Substitutions in a minibinder against a helix-turn-helix protein

The target is a helix-turn-helix domain-containing protein from Gammaproteobacteria.

Target sequence: MFPAEDEEHSGPSDTLGGRIVYAREQRDLTTAQLARRVGVTTETLHEWETDRAEPRSNRLLTLSGMLNVSPTWLLTGVGDSPVDGMNETEMMRIRAVVERMRERVLKIADDLEQLKERLDSYQSYQ

Starting binder: FARLVRRQRRLMGQFNRAIDRGDADRIKDLIDRMKRVLFRLFDAPVEEVEAGNAREATRTFESVLPELEYLVAKLARALPAAES

In silico complex, binder last:
Amino acid sequence: MFPAEDEEHSGPSDTLGGRIVYAREQRDLTTAQLARRVGVTTETLHEWETDRAEPRSNRLLTLSGMLNVSPTWLLTGVGDSPVDGMNETEMMRIRAVVERMRERVLKIADDLEQLKERLDSYQSYQ
Amino acid sequence: FARLVRRQRRLMGQFNRAIDRGDADRIKDLIDRMKRVLFRLFDAPVEEVEAGNAREATRTFESVLPELEYLVAKLARALPAAES
Repeated sequence: MFPAEDEEHSGPSDTLGGRIVYAREQRDLTTAQLARRVGVTTETLHEWETDRAEPRSNRLLTLSGMLNVSPTWLLTGVGDSPVDGMNETEMMRIRAVVERMRERVLKIADDLEQLKERLDSYQSYQ
Repeated sequence: FARLVRRQRRLMGQFNRAIDRGDADRIKDLIDRMKRVLFRLFDAPVEEVEAGNAREATRTFESVLPELEYLVAKLARALPAAES
């Protein structure tokens, strides 16, 4: 039983942790599923959701992307919430673009490092 | 963001020329510099998600990344495949 009419009290979405839970549930994700996608333990995400810890900037940005919300909304409650259906579709598309970019960025960086090591080996031969 | 794209394109031009000259020390320095700028270029698209668009990510994805991928392949083909 939740006193939904009690708007003067802090609800779950009044804190960073509460907003994480709210947005996660809009996506039908469990705590474990979201933790896996963000790259943290379920325990770590649970600590964030219960306001026992706060994600650092890089994790906050990853979390906002996974939840299709702005980092500002997660931090403050101001801005676009997860229930905006038109933004939700656009955010899904945007997230897909950024995810593809992330994967290619990591591969390019790895390939460049391997090539640098080959150059070092080649020079040592000289 | 636009400054970072211009910087990366400048570095990529220098990298391309260093490959053509076989300047290994320059190539290695440029790899380090291009990697740093590349990661900074990725950070900006994450901030754009807040505004509900991917304009800068799309620009990077469609123009900068293919050129980098081409240059990576170019260097890989220029190196001897002696131990593979």

Every structure and outcome here is a computed prediction, not a laboratory measurement.

1. Problem: Binder E50 has no steady target contact, while E69 forms a salt bridge with target R104 and rests on I108. Would E50→S/E69→L improve on the starting design? Solution: No, it is a predicted setback. L69 keeps target I108 but loses the bridge, and binder L38, F42 and L65 shed hydrophobic contacts. Neither substitution can be blamed separately.

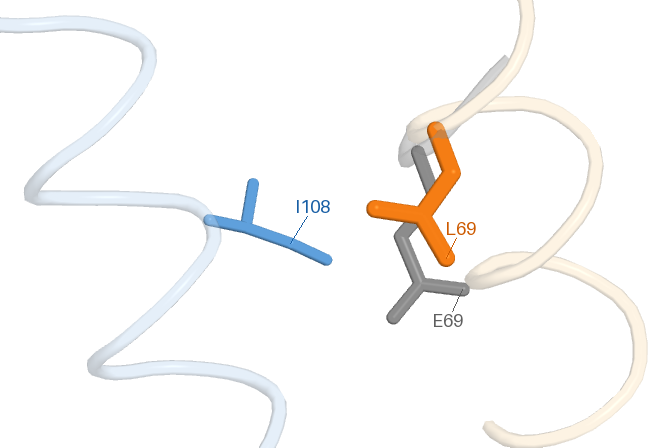
E69→L beside target I108, with the old side chain gray, the new one orange and the target blue. Here and below, any dashes link polar atoms that lie close in one sampled model; only those that persist from model to model count as bonds in the text.

2. Problem: Binder P80, in helix 3, touches target Y122 and hydrogen-bonds to R118 through its backbone. What does P80→D do to the complex? Solution: It strengthens it in the prediction, and is carried forward. D80 and binder E83 both form salt bridges with target R118, suggesting that acidic groups suit this spot.

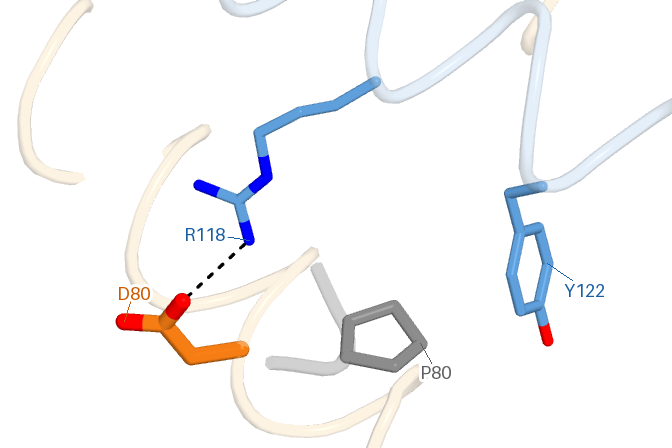
P80→D with target R118 and Y122.

3. Problem: Binder T60 has no steady target contact. Is the T60→I variant a better binder than the best design so far? Solution: No, they are predicted to be on par. I60 reaches target M101, but the added contact apparently contributes little.

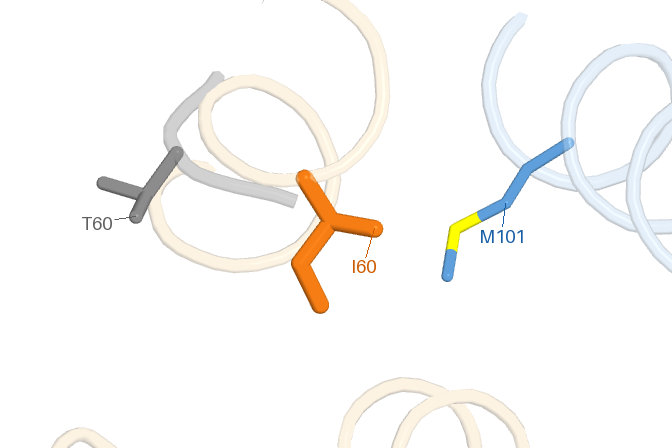
T60→I with target M101.

4. Problem: Binder E47 makes no lasting contact with the target. Would E47→R tighten or loosen the grip? Solution: Neither, the prediction suggests. R47 also finds no partner, which probably explains why reversing the charge matters so little.

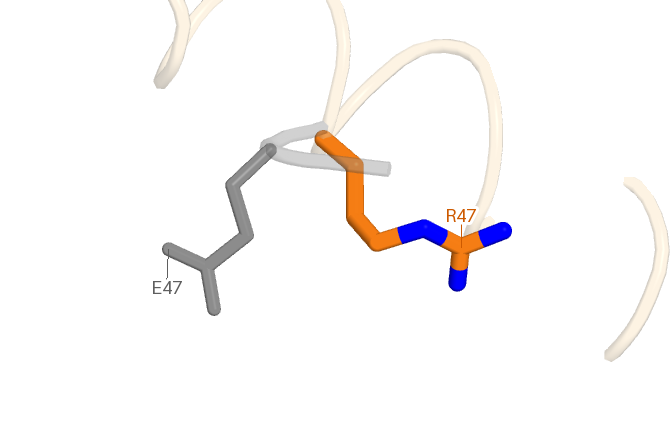
E47→R, with no target residue near enough to draw.

5. Problem: Binder I27, in helix 2, lies against target L119. Would I27→W be an improvement? Solution: No, a large setback is predicted. W27 still meets target L119, but binder L79 loses that residue, and A24 shifts onto it from target Q123. The bulky ring may disrupt the fit around this leucine.

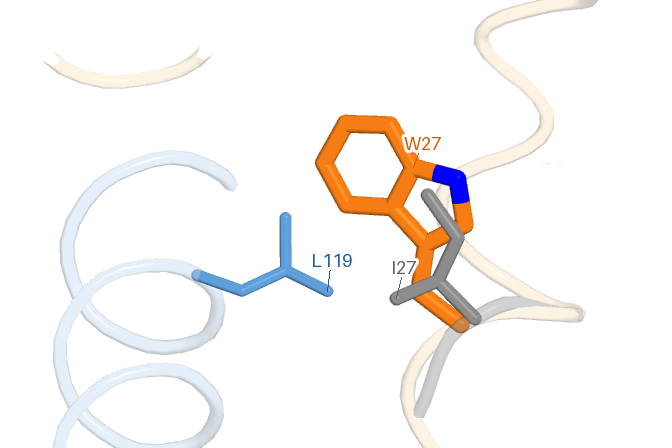
I27→W with target L119.

6. Problem: Binder G22 sits in a loop without steady target contact. What does G22→A do to the strength of the complex? Solution: Nothing notable is predicted. A22 also stays clear of the target, so its methyl group seems to be simply tolerated.

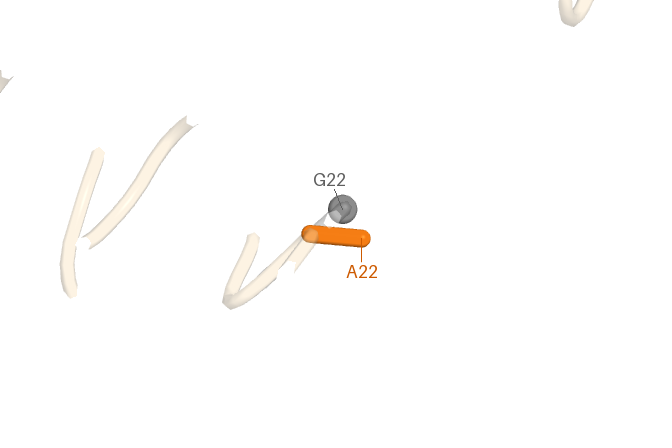
G22→A, with no target residue in range.

7. Problem: Binder L65 nestles against target M101, R104 and V105, while A76 grazes L115 and R118. Does L65→K/A76→Q make a better binder? Solution: No, a poorer one is predicted. K65 gives up its packing and sits near the like-charged target R104, while Q76 meets L115. Repulsion is a tempting explanation, but this pair cannot establish it.

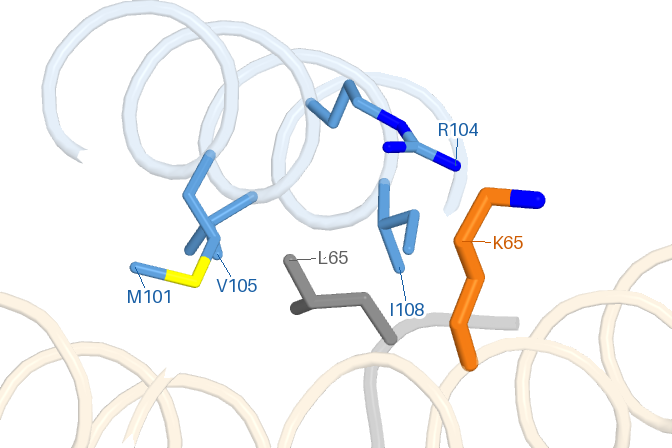
L65→K with target M101, R104, V105 and I108.

8. Problem: Binder I31 contacts target L112 and K116, while E83 pairs with R118 and touches Y122. Would I31→Y/E83→W tighten or loosen the grip? Solution: It is predicted to loosen it greatly. The variant has no reliable placement on the target, so its contacts cannot be read. Crowding at binder position 31, loss of the acid at 83, or both could be responsible.

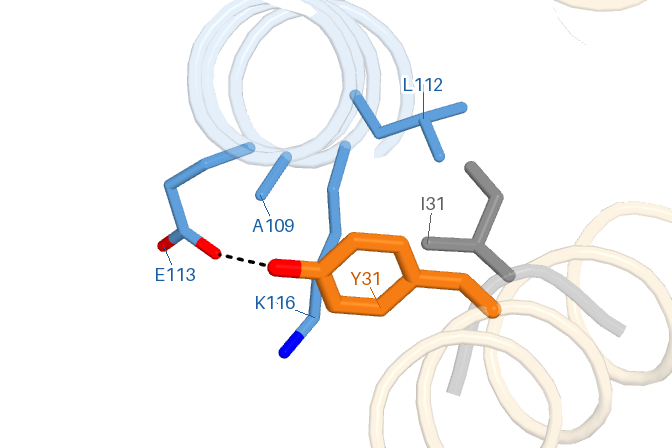
I31→Y with target A109, L112, E113 and K116.

9. Problem: Binder K35 lies along target A109 and L112 and pairs with E113, while binder R55 pairs with target E90 near the like-charged R93. Would switching to K35→Y/R55→Y help? Solution: No, the prediction is a step back. Y35 retains only target A109, and Y55 rests on I94. The rings probably fail to compensate for the lost salt bridges.

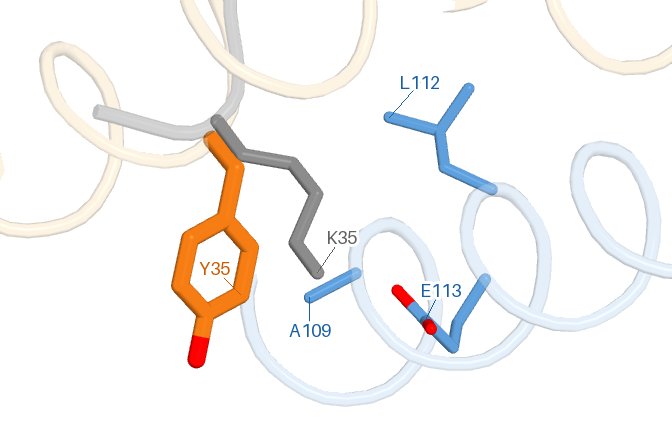
K35→Y with target A109, L112 and E113.

10. Problem: Binder K28 leans on target K116 and L119, pairs with D120 and hydrogen-bonds to Q123, while binder R55 pairs with target E90. What does K28→I/R55→E do to the complex? Solution: It weakens it in the prediction. I28 keeps the packing but cannot make the polar bonds, and E55 merely brushes target R93. Either loss of charge pairing could matter.

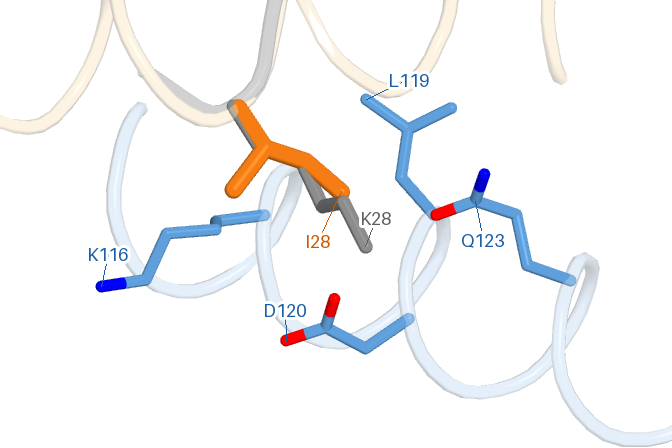
K28→I with target K116, L119, D120 and Q123.

11. Problem: Binder L65 contacts target M101, R104 and V105. Is L65→R alone a better binder than the best design so far? Solution: No, their predicted binding is comparable. R65 lies against target R104 despite the like charge, and binder A57 and F61 gain contacts that may compensate. A positive charge here therefore seems insufficient to explain variant 7.

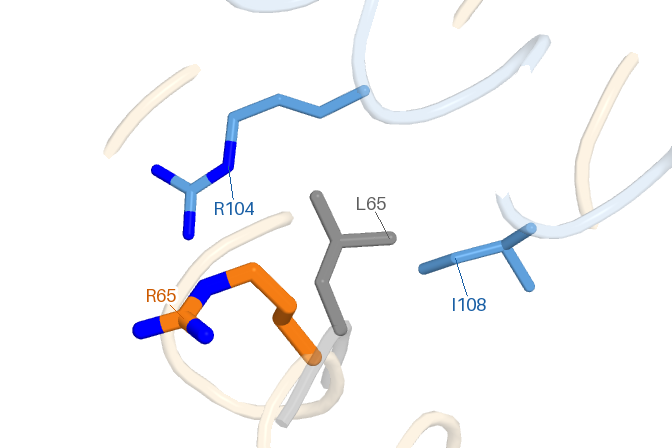
L65→R with target R104 and I108.

12. Problem: Binder M34 only skims target L112. Would M34→T tighten or loosen the grip? Solution: Loosen it, as predicted here. T34 still skims target L112, which binder F15 now reaches, so the contacts offer no clear explanation. Threonine is less suited to helices and might unsettle the binder itself.

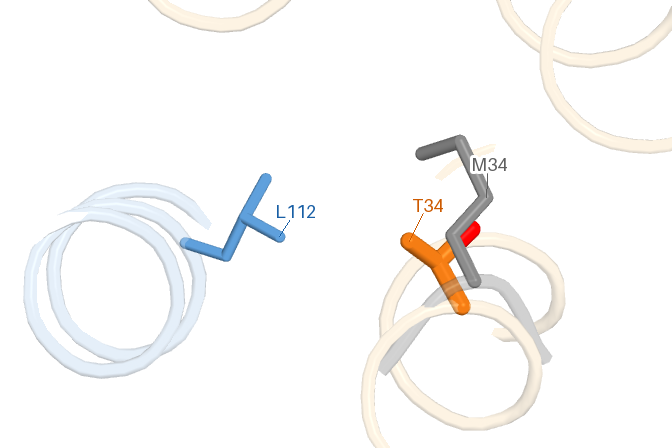
M34→T with target L112.

13. Problem: Binder E62 grazes target V97, and binder L75 rests on target L115. Would E62→M/L75→I improve on the best design so far? Solution: No, it is a major predicted setback. M62 meets target M101, displacing binder T58 or at least coinciding with its loss of that contact, and I75 keeps target L115. These modest changes do not explain so large a drop.

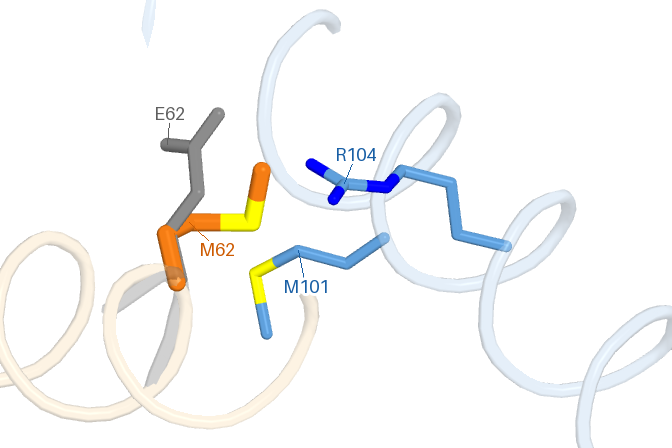
E62→M with target M101 and R104.

14. Problem: Binder I31 sits against target L112 and K116. What does I31→F do to the strength of the complex? Solution: It is expected to weaken it. F31 keeps both partners and adds target L115, but binder K28 loses its packing against target K116. Together with variant 8, this suggests that an aromatic ring fits poorly here.

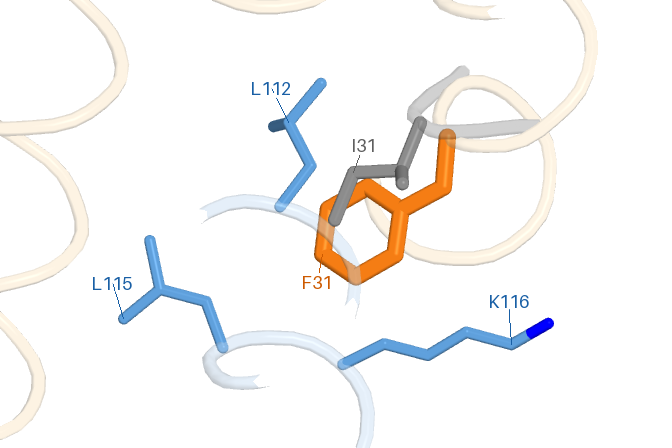
I31→F with target L112, L115 and K116.

15. Problem: Binder L65 touches target M101, R104 and V105, while binder E69 pairs with R104 and contacts I108. Is L65→E/E69→D the better binder? Solution: No, the predictions are about level. E65 takes over the bridge to target R104, and D69 scarcely reaches I108. The interface seems to accept this rearrangement without profiting from it.

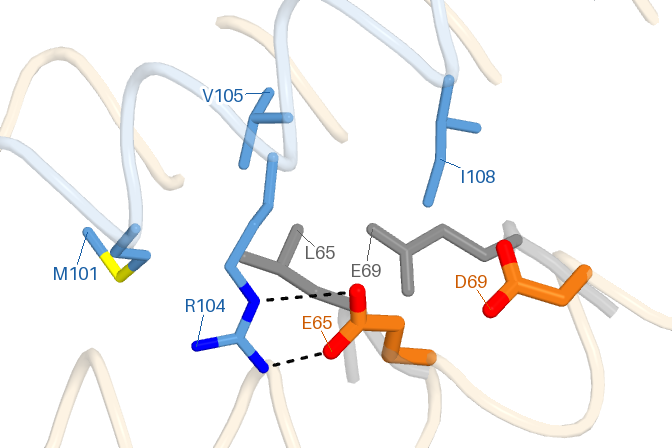
L65→E/E69→D with target M101, R104, V105 and I108.

16. Problem: Binder A24 touches target Q123, while P45 has no steady target contact. Would A24→V/P45→Y tighten or loosen the grip? Solution: It is predicted to tighten it, and both substitutions join D80 in the best design so far. V24 adds target L119, and Y45 covers target V98 and M101. Broader hydrophobic coverage at both ends of the site probably helps, though the shares cannot be separated.

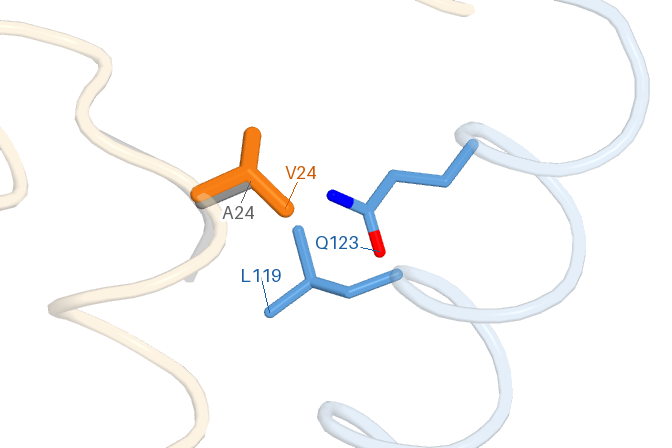
A24→V with target L119 and Q123.

17. Problem: In the updated binder, R55 has no steady target contact, while E69 pairs with target R104 and touches I108. Would adopting R55→Y/E69→D be an improvement? Solution: No, it is a lateral change in the prediction. Y55 reaches target L61, and D69 keeps I108 without the bridge. Either that bridge is dispensable or the new contact offsets its loss.

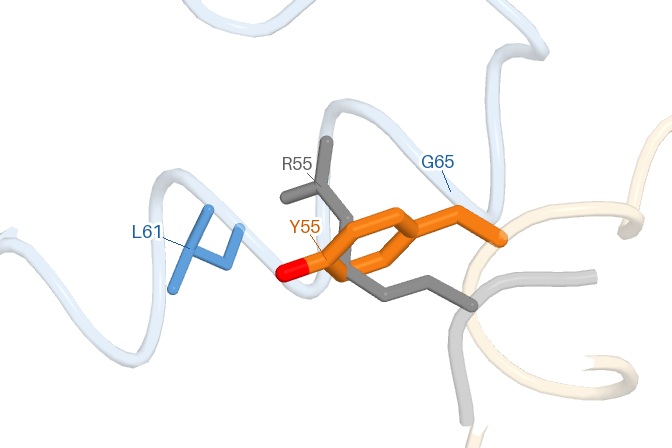
R55→Y with target L61 and G65.

The best design overall is variant 16, carrying A24→V/P45→Y/P80→D. Its modelled interface is confident, and it is predicted to bind far better than the starting design.

Final binder: FARLVRRQRRLMGQFNRAIDRGDVDRIKDLIDRMKRVLFRLFDAYVEEVEAGNAREATRTFESVLPELEYLVAKLARALDAAES

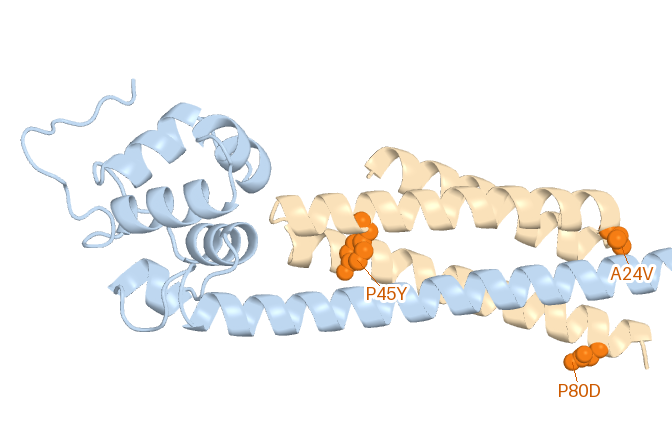
The final complex, with the target pale blue, the binder pale orange and side chains that differ from the start as orange spheres.

What does this target want? The predictions favor hydrophobic coverage of its helical stripe of V98, M101, V105, I108, L112, L115 and L119. Binder helix 2 supplies V24, I27, I31, M34, L38, F39, F42 and Y45, and helix 3 adds F61, L68, V72, L75 and L79. Aromatic rings suit the end around target V98 to V105, whereas binder positions 27 and 31 favor compact aliphatic side chains.

Along the edges, the favored design matches charges: binder K28 with target D120, binder K35 with target E113, binder D32 with target K116, and binder D80 and E83 with target R118. Binder position 65 tolerates varied side chains, and the bridge to target R104 appears negotiable. The predictions argue against large rings at binder 27 and 31, against threonine at 34 and, less certainly because they come from paired substitutions, against replacing the binder's lysines at 28 and 35.